# Mutations in a nanobody against a ubiquinol-cytochrome c chaperone domain

The target is a ubiquinol-cytochrome c chaperone domain-containing protein from Hyphomicrobiales.

Target sequence: MIFGLFRKRNHNQIIVVRQYDVLTAMARQPVFYTDYDVPDTVMGRFELLSAVMILFFRRTRSSATSGQELAQEIIDAFFEDIDYSIRELGIGDNSVPKRMKKLAGMFYGRLESYAAAMDGNDRDALAAALRRNIYPTAGEEAPSMLGLADWMTMAETHLASVAEAEIATGSAILPQPGGIDKDVA

Starting nanobody, numbered sequentially along the chain: QVQLQESGGGLVQAGGSLRLTCALSERISSLGSLGWFRQPPGKEREFVASLLLRYDFAHYTDSVKGRFTISRDNAENTLYLQMNSLKTEDTAVYYCAASKFFGGFGEEDYDYWGQGTQVTVSS

Every structure and outcome here is a computed prediction, and none rests on a binding measurement.

## Round 1: F101G

The starting nanobody is the initial baseline. Its CDR3 residue F101 lies against the target's T65, Q68 and E69. Replacing it with glycine is expected to reduce affinity sharply, and the variant has no reliable pose. Glycine probably both removes the packing surface and loosens the loop.

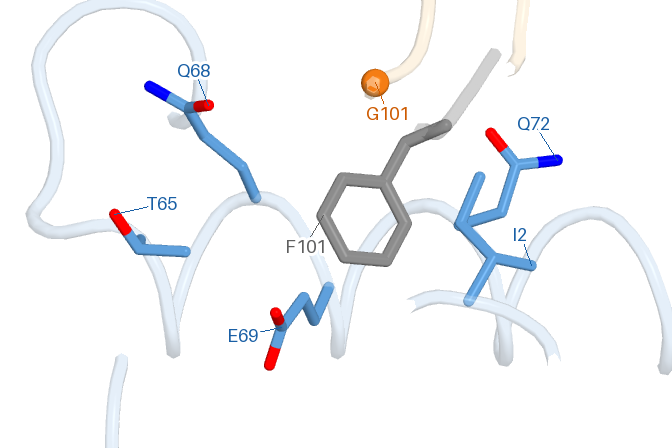
F101G beside target T65, Q68, E69 and Q72, with the old side chain gray, the new residue orange and the target blue. Only one of the repeated predictions is pictured each time, with dashes for its possible hydrogen bonds; the text counts only contacts that most of the models share.

## Round 2: D56K/F57V

In CDR2, D56 forms a salt bridge and a backbone hydrogen bond with target K101, while the binder's F57 rests on target K101, G105 and Y108. The double mutation is predicted to be strongly deleterious. No convincing complex emerges. Placing lysine opposite lysine and shrinking the ring to valine could each contribute.

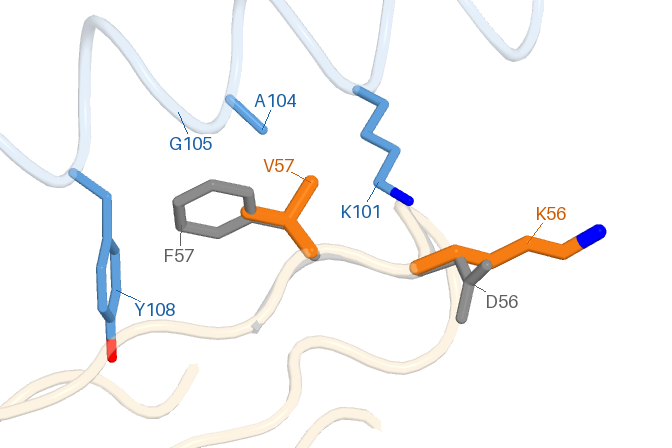
D56K/F57V laid onto the baseline pose, near target K101, A104, G105 and Y108.

## Round 3: H59R

H59, in CDR2, packs against target Y108 and E112 and hydrogen-bonds to E112. Arginine here is expected to reduce affinity. Despite the nearby glutamate, R59 finds no stable partner. The binder's F105 also loses target L111, and its E108 loses a salt bridge to target R61. The compact histidine ring probably fits where a long, flexible chain cannot settle.

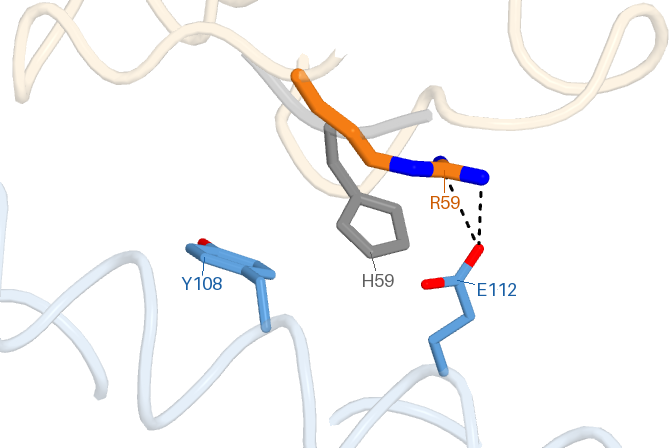
H59R with target Y108 and E112.

## Round 4: Y110L

CDR3 residue Y110 only grazes target Y108. The change to leucine is predicted to be highly deleterious, leaving the binding pose uncertain. So faint a contact does not explain the loss, though an effect on the shape of CDR3 is possible.

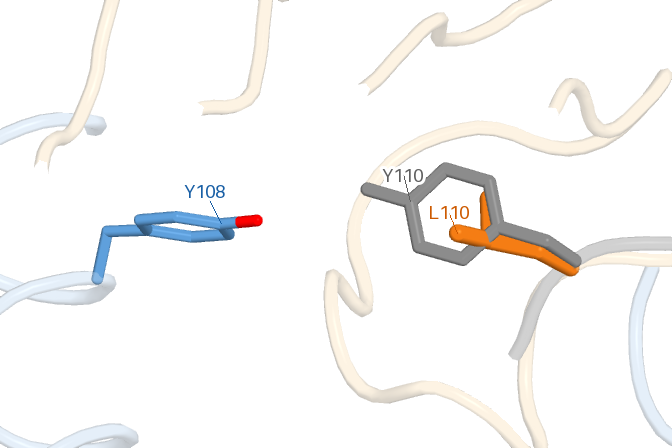
Y110L laid onto the baseline pose, beside target Y108.

## Round 5: Y55R

Y55, in CDR2, hydrogen-bonds to target D76 and nestles against F79, M100 and A104. Its replacement by arginine is expected to reduce affinity greatly. The variant cannot be placed with confidence. Arginine could in principle pair with D76, but a charged group probably suits the neighboring hydrophobic patch poorly.

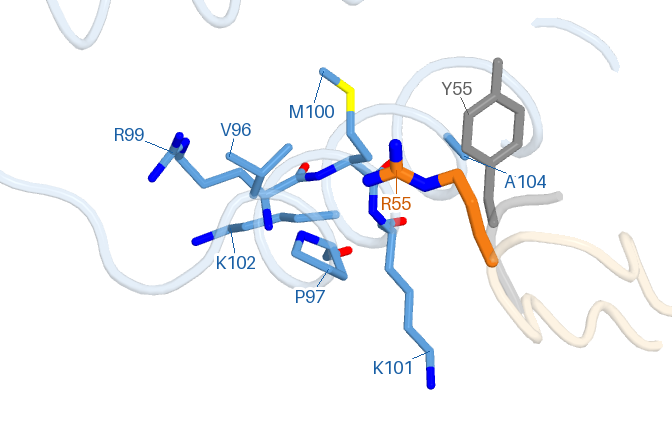
Y55R laid onto the baseline pose, near target residues including M100, K101 and A104.

## Round 6: L31R/S33T

Neither L31 nor S33, both in CDR1, holds a steady contact with the target. Together, these mutations are expected to enhance affinity, and both join the baseline. R31 forms a salt bridge with target E69, while T33 just brushes target Y108. The new charge pair is a plausible reason for the gain, although neither mutation is tested alone.

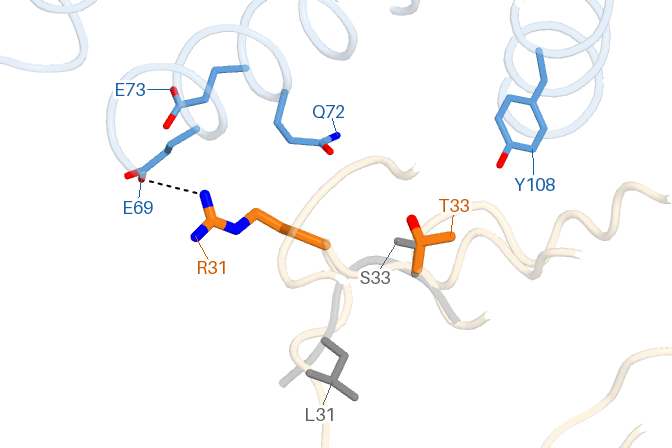
L31R/S33T with target E69, Q72, E73 and Y108, the previous binder laid onto the new pose.

## Round 7: F57Y

The binder's F57 lies across target K101, G105 and Y108 from its place in CDR2. Adding a hydroxyl to this ring is predicted to be beneficial, so Y57 is carried forward. It touches the same residues, and the contacts alone do not account for the improvement. Tyrosine may preserve the flat packing face while better suiting a partly exposed site.

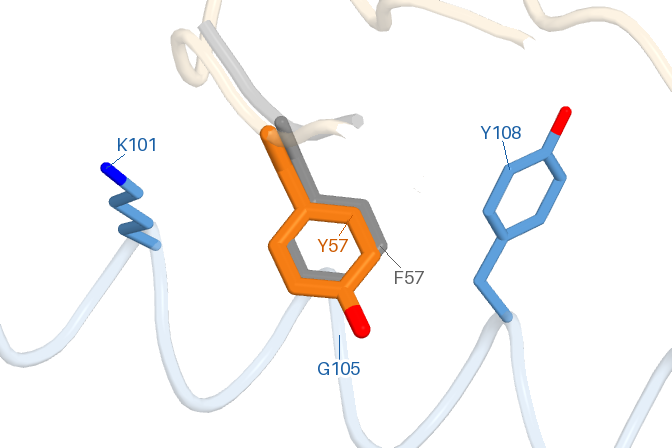
F57Y with target K101, G105 and Y108.

## Round 8: F102Q

F102, in CDR3, sits among the target's F57, I75, F79, F107 and Y108, with its backbone hydrogen-bonded to Q72. Glutamine is expected to reduce affinity substantially. Q102 touches target F57, Q72 and Y108 and hydrogen-bonds to Y108, but gives up I75, F79 and F107. The binder's S50, Y57 and H59 also lose interactions with Y108. A new hydrogen bond apparently cannot make up for removing a ring from this hydrophobic pocket.

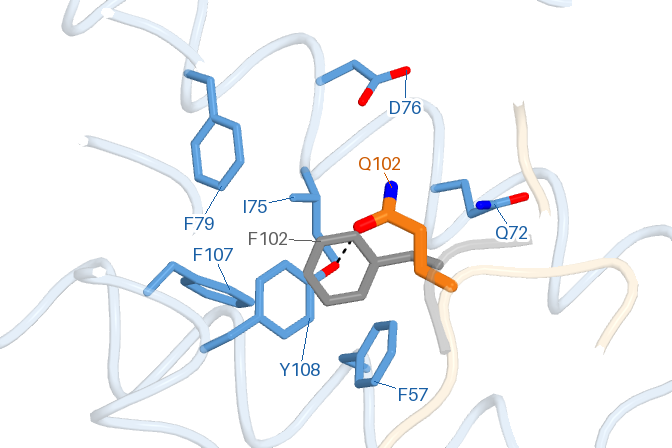
F102Q among target F57, Q72, I75, F79, F107 and Y108.

## Round 9: Y110R

In the baseline, Y110 of CDR3 still makes only glancing contact with target Y108. Arginine at this position is expected to enhance affinity and becomes part of the baseline. R110 is just as marginal at the interface, so direct contacts explain neither this gain nor the loss with leucine. Loop conformation or overall charge may be involved.

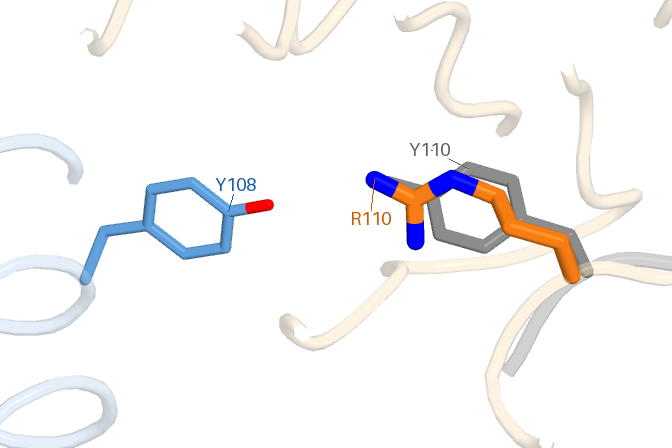
Y110R beside target Y108.

## Round 10: F105N/R110Y

Within CDR3, F105 covers target Y108, L111 and E112, while R110 lightly touches Y108. This pair of mutations is predicted to be strongly deleterious. N105 hydrogen-bonds to E112 and, through the backbone, to Y108, but the ring's packing is gone. Y110 has no lasting target contact, and the binder's G103 loses its backbone bond to Y108. Reversing round 9 likely costs something, and the missing ring probably adds to the loss.

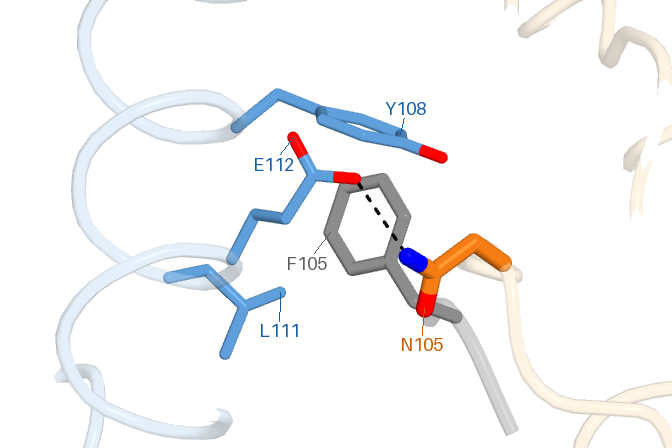
F105N, from the double mutant, with target Y108, L111 and E112.

## Round 11: S50N/R54L

In CDR2, S50 touches and hydrogen-bonds to target Y108, and R54 forms a salt bridge with target D76. A large reduction in affinity is expected from the combination. N50 retains serine's interactions, whereas L54 hardly reaches D76, and the binder's R31 loses its salt bridge to target E69. Weaker charge pairing is the likelier cause, but a cost from the bulkier asparagine cannot be excluded.

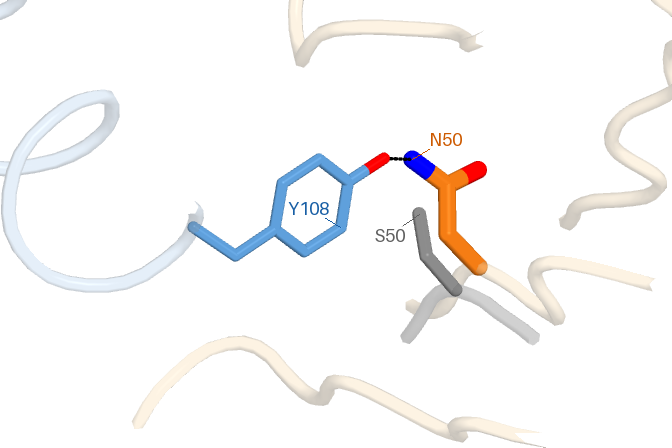
S50N, from the double mutant, beside target Y108.

## Round 12: R31N/Y55K

R31, in CDR1, now pairs with target E69 and E73. Y55, in CDR2, bonds to target D76 and rests against F79, M100 and A104. Changing both is predicted to be severely deleterious, and no dependable pose remains. Asparagine cannot form salt bridges, and lysine, like arginine in round 5, brings a charge to a hydrophobic patch. Either could be responsible.

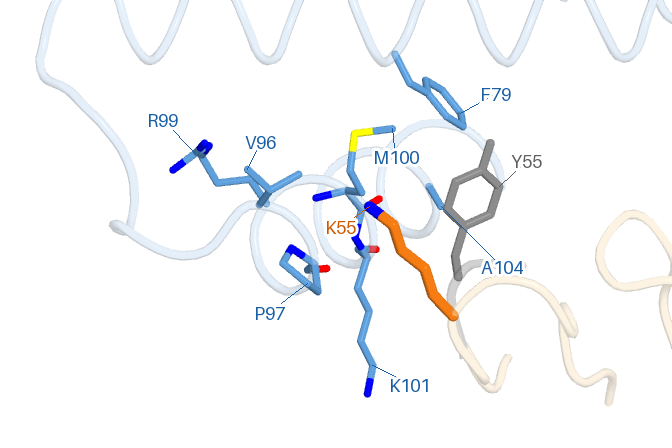
Y55K, from the double mutant laid onto the baseline pose, near target residues including F79, M100 and A104.

## Round 13: Y57E

Y57 provides CDR2's contact across target K101, G105 and Y108. Glutamate is expected to reduce affinity markedly. The modelled complex becomes unreliable, even though K101 offers an opposite charge. Taken with rounds 2 and 7, this suggests that the site needs a broad ring, which can lie close against the helix at G105.

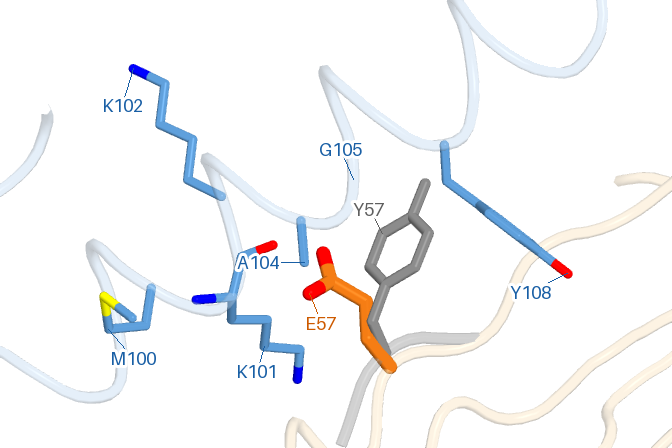
Y57E laid onto the baseline pose, near target residues including K101, G105 and Y108.

## Round 14: F105W

The CDR3 ring of F105 spans target Y108, L111 and E112. Enlarging it to tryptophan is predicted to be very deleterious. W105 keeps Y108 and E112 but loses L111, which the binder's F102 now touches. The binder's S50 also loses its hold on Y108, and R31 its salt bridge to target E69. The larger ring probably shifts the fit, so aromatic character alone seems insufficient.

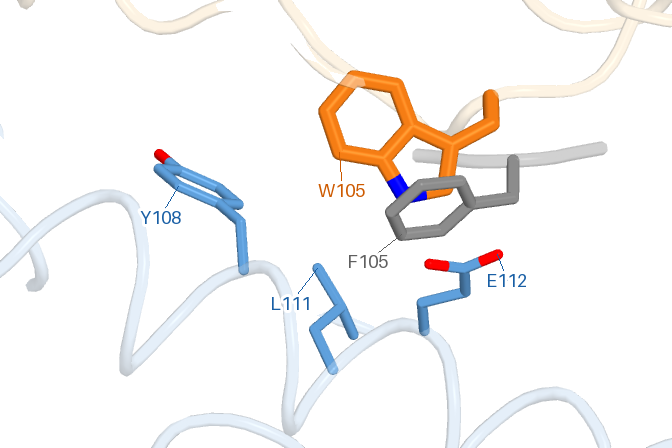
F105W with target Y108, L111 and E112.

## Round 15: D109Y

D109, in CDR3, forms a salt bridge with target R61 in the baseline. With tyrosine, affinity is expected to be much reduced. Y109 packs against R61 but cannot balance its charge. Farther away, the binder's R31 loses its bridge to target E69 and Y57 loses target K101. The acidic side chain may help position the whole nanobody.

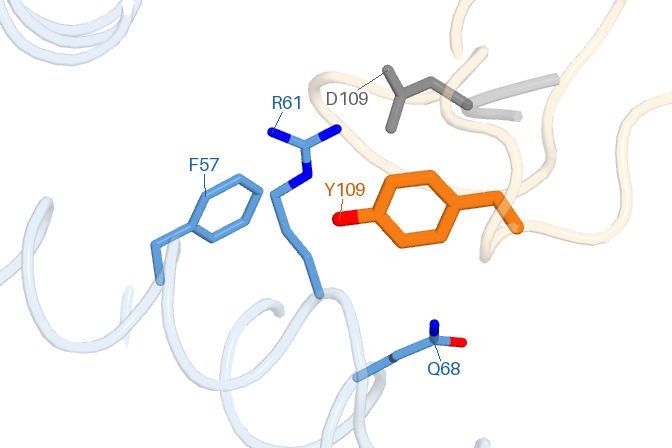
D109Y with target F57, R61 and Q68, the baseline binder laid onto the new pose.

## Round 16: F105L

Leucine replaces CDR3's F105, the residue resting on target Y108, L111 and E112. The mutation is predicted to be strongly deleterious. L105 still meets Y108 and E112 but misses L111, while the binder's S50 and H59 lose packing against Y108 and E112, respectively. Every replacement tried here loses L111, suggesting that phenylalanine's particular size and shape matter.

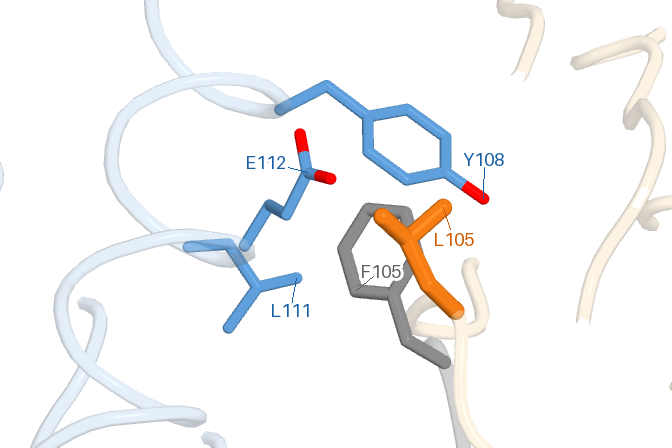
F105L with target Y108, L111 and E112.

## The resulting design

The best design is the baseline from round 9, carrying L31R/S33T/F57Y/Y110R. It is expected to enhance affinity greatly over the starting nanobody, and its interface is modelled with confidence.

Final sequence: QVQLQESGGGLVQAGGSLRLTCALSERISSRGTLGWFRQPPGKEREFVASLLLRYDYAHYTDSVKGRFTISRDNAENTLYLQMNSLKTEDTAVYYCAASKFFGGFGEEDRDYWGQGTQVTVSS

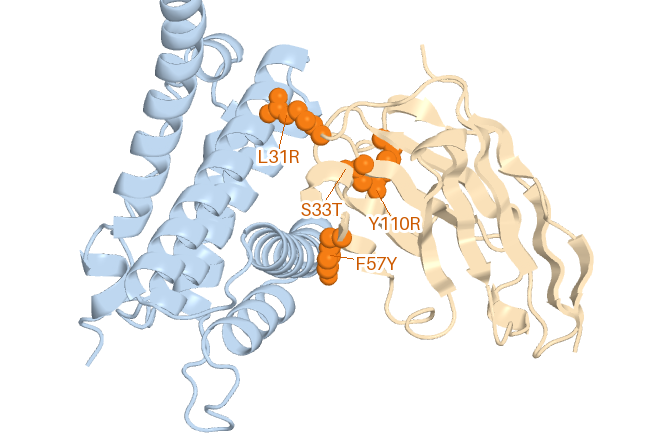
The final complex, with the target pale blue, the binder pale orange and the side chains that differ from the start as orange spheres.

## What this target wants from a binder

The predictions favor closely fitted aromatic rings on the target's helices. In CDR3, F102 fills the pocket formed by target F57, I75, F107 and Y108. The binder's F105 reaches target L111, and its F101 covers target T65, Q68, E69 and Q72. In CDR2, Y55 combines hydrophobic packing with a hydrogen bond to target D76, and position 57 prefers tyrosine to phenylalanine. Target Y108 is the hub, also engaged by the binder's S50, L52, H59 and G103 backbone.

Around this core, the predictions favor complementary charges: binder R31 against target E69 and E73, R54 against target D76, and binder E108 and D109 against target R61. Of these, only D109 is tested alone. Histidine is preferred to arginine at binder position 59, and arginine is the best residue tried at 110, for reasons the contacts leave open.

The predictions disfavor replacing the core rings with small, polar or charged residues, even when a new hydrogen bond or a nearby opposite charge is available. They also argue against resizing F105, placing leucine at 110 or giving up the salt bridges around the rim.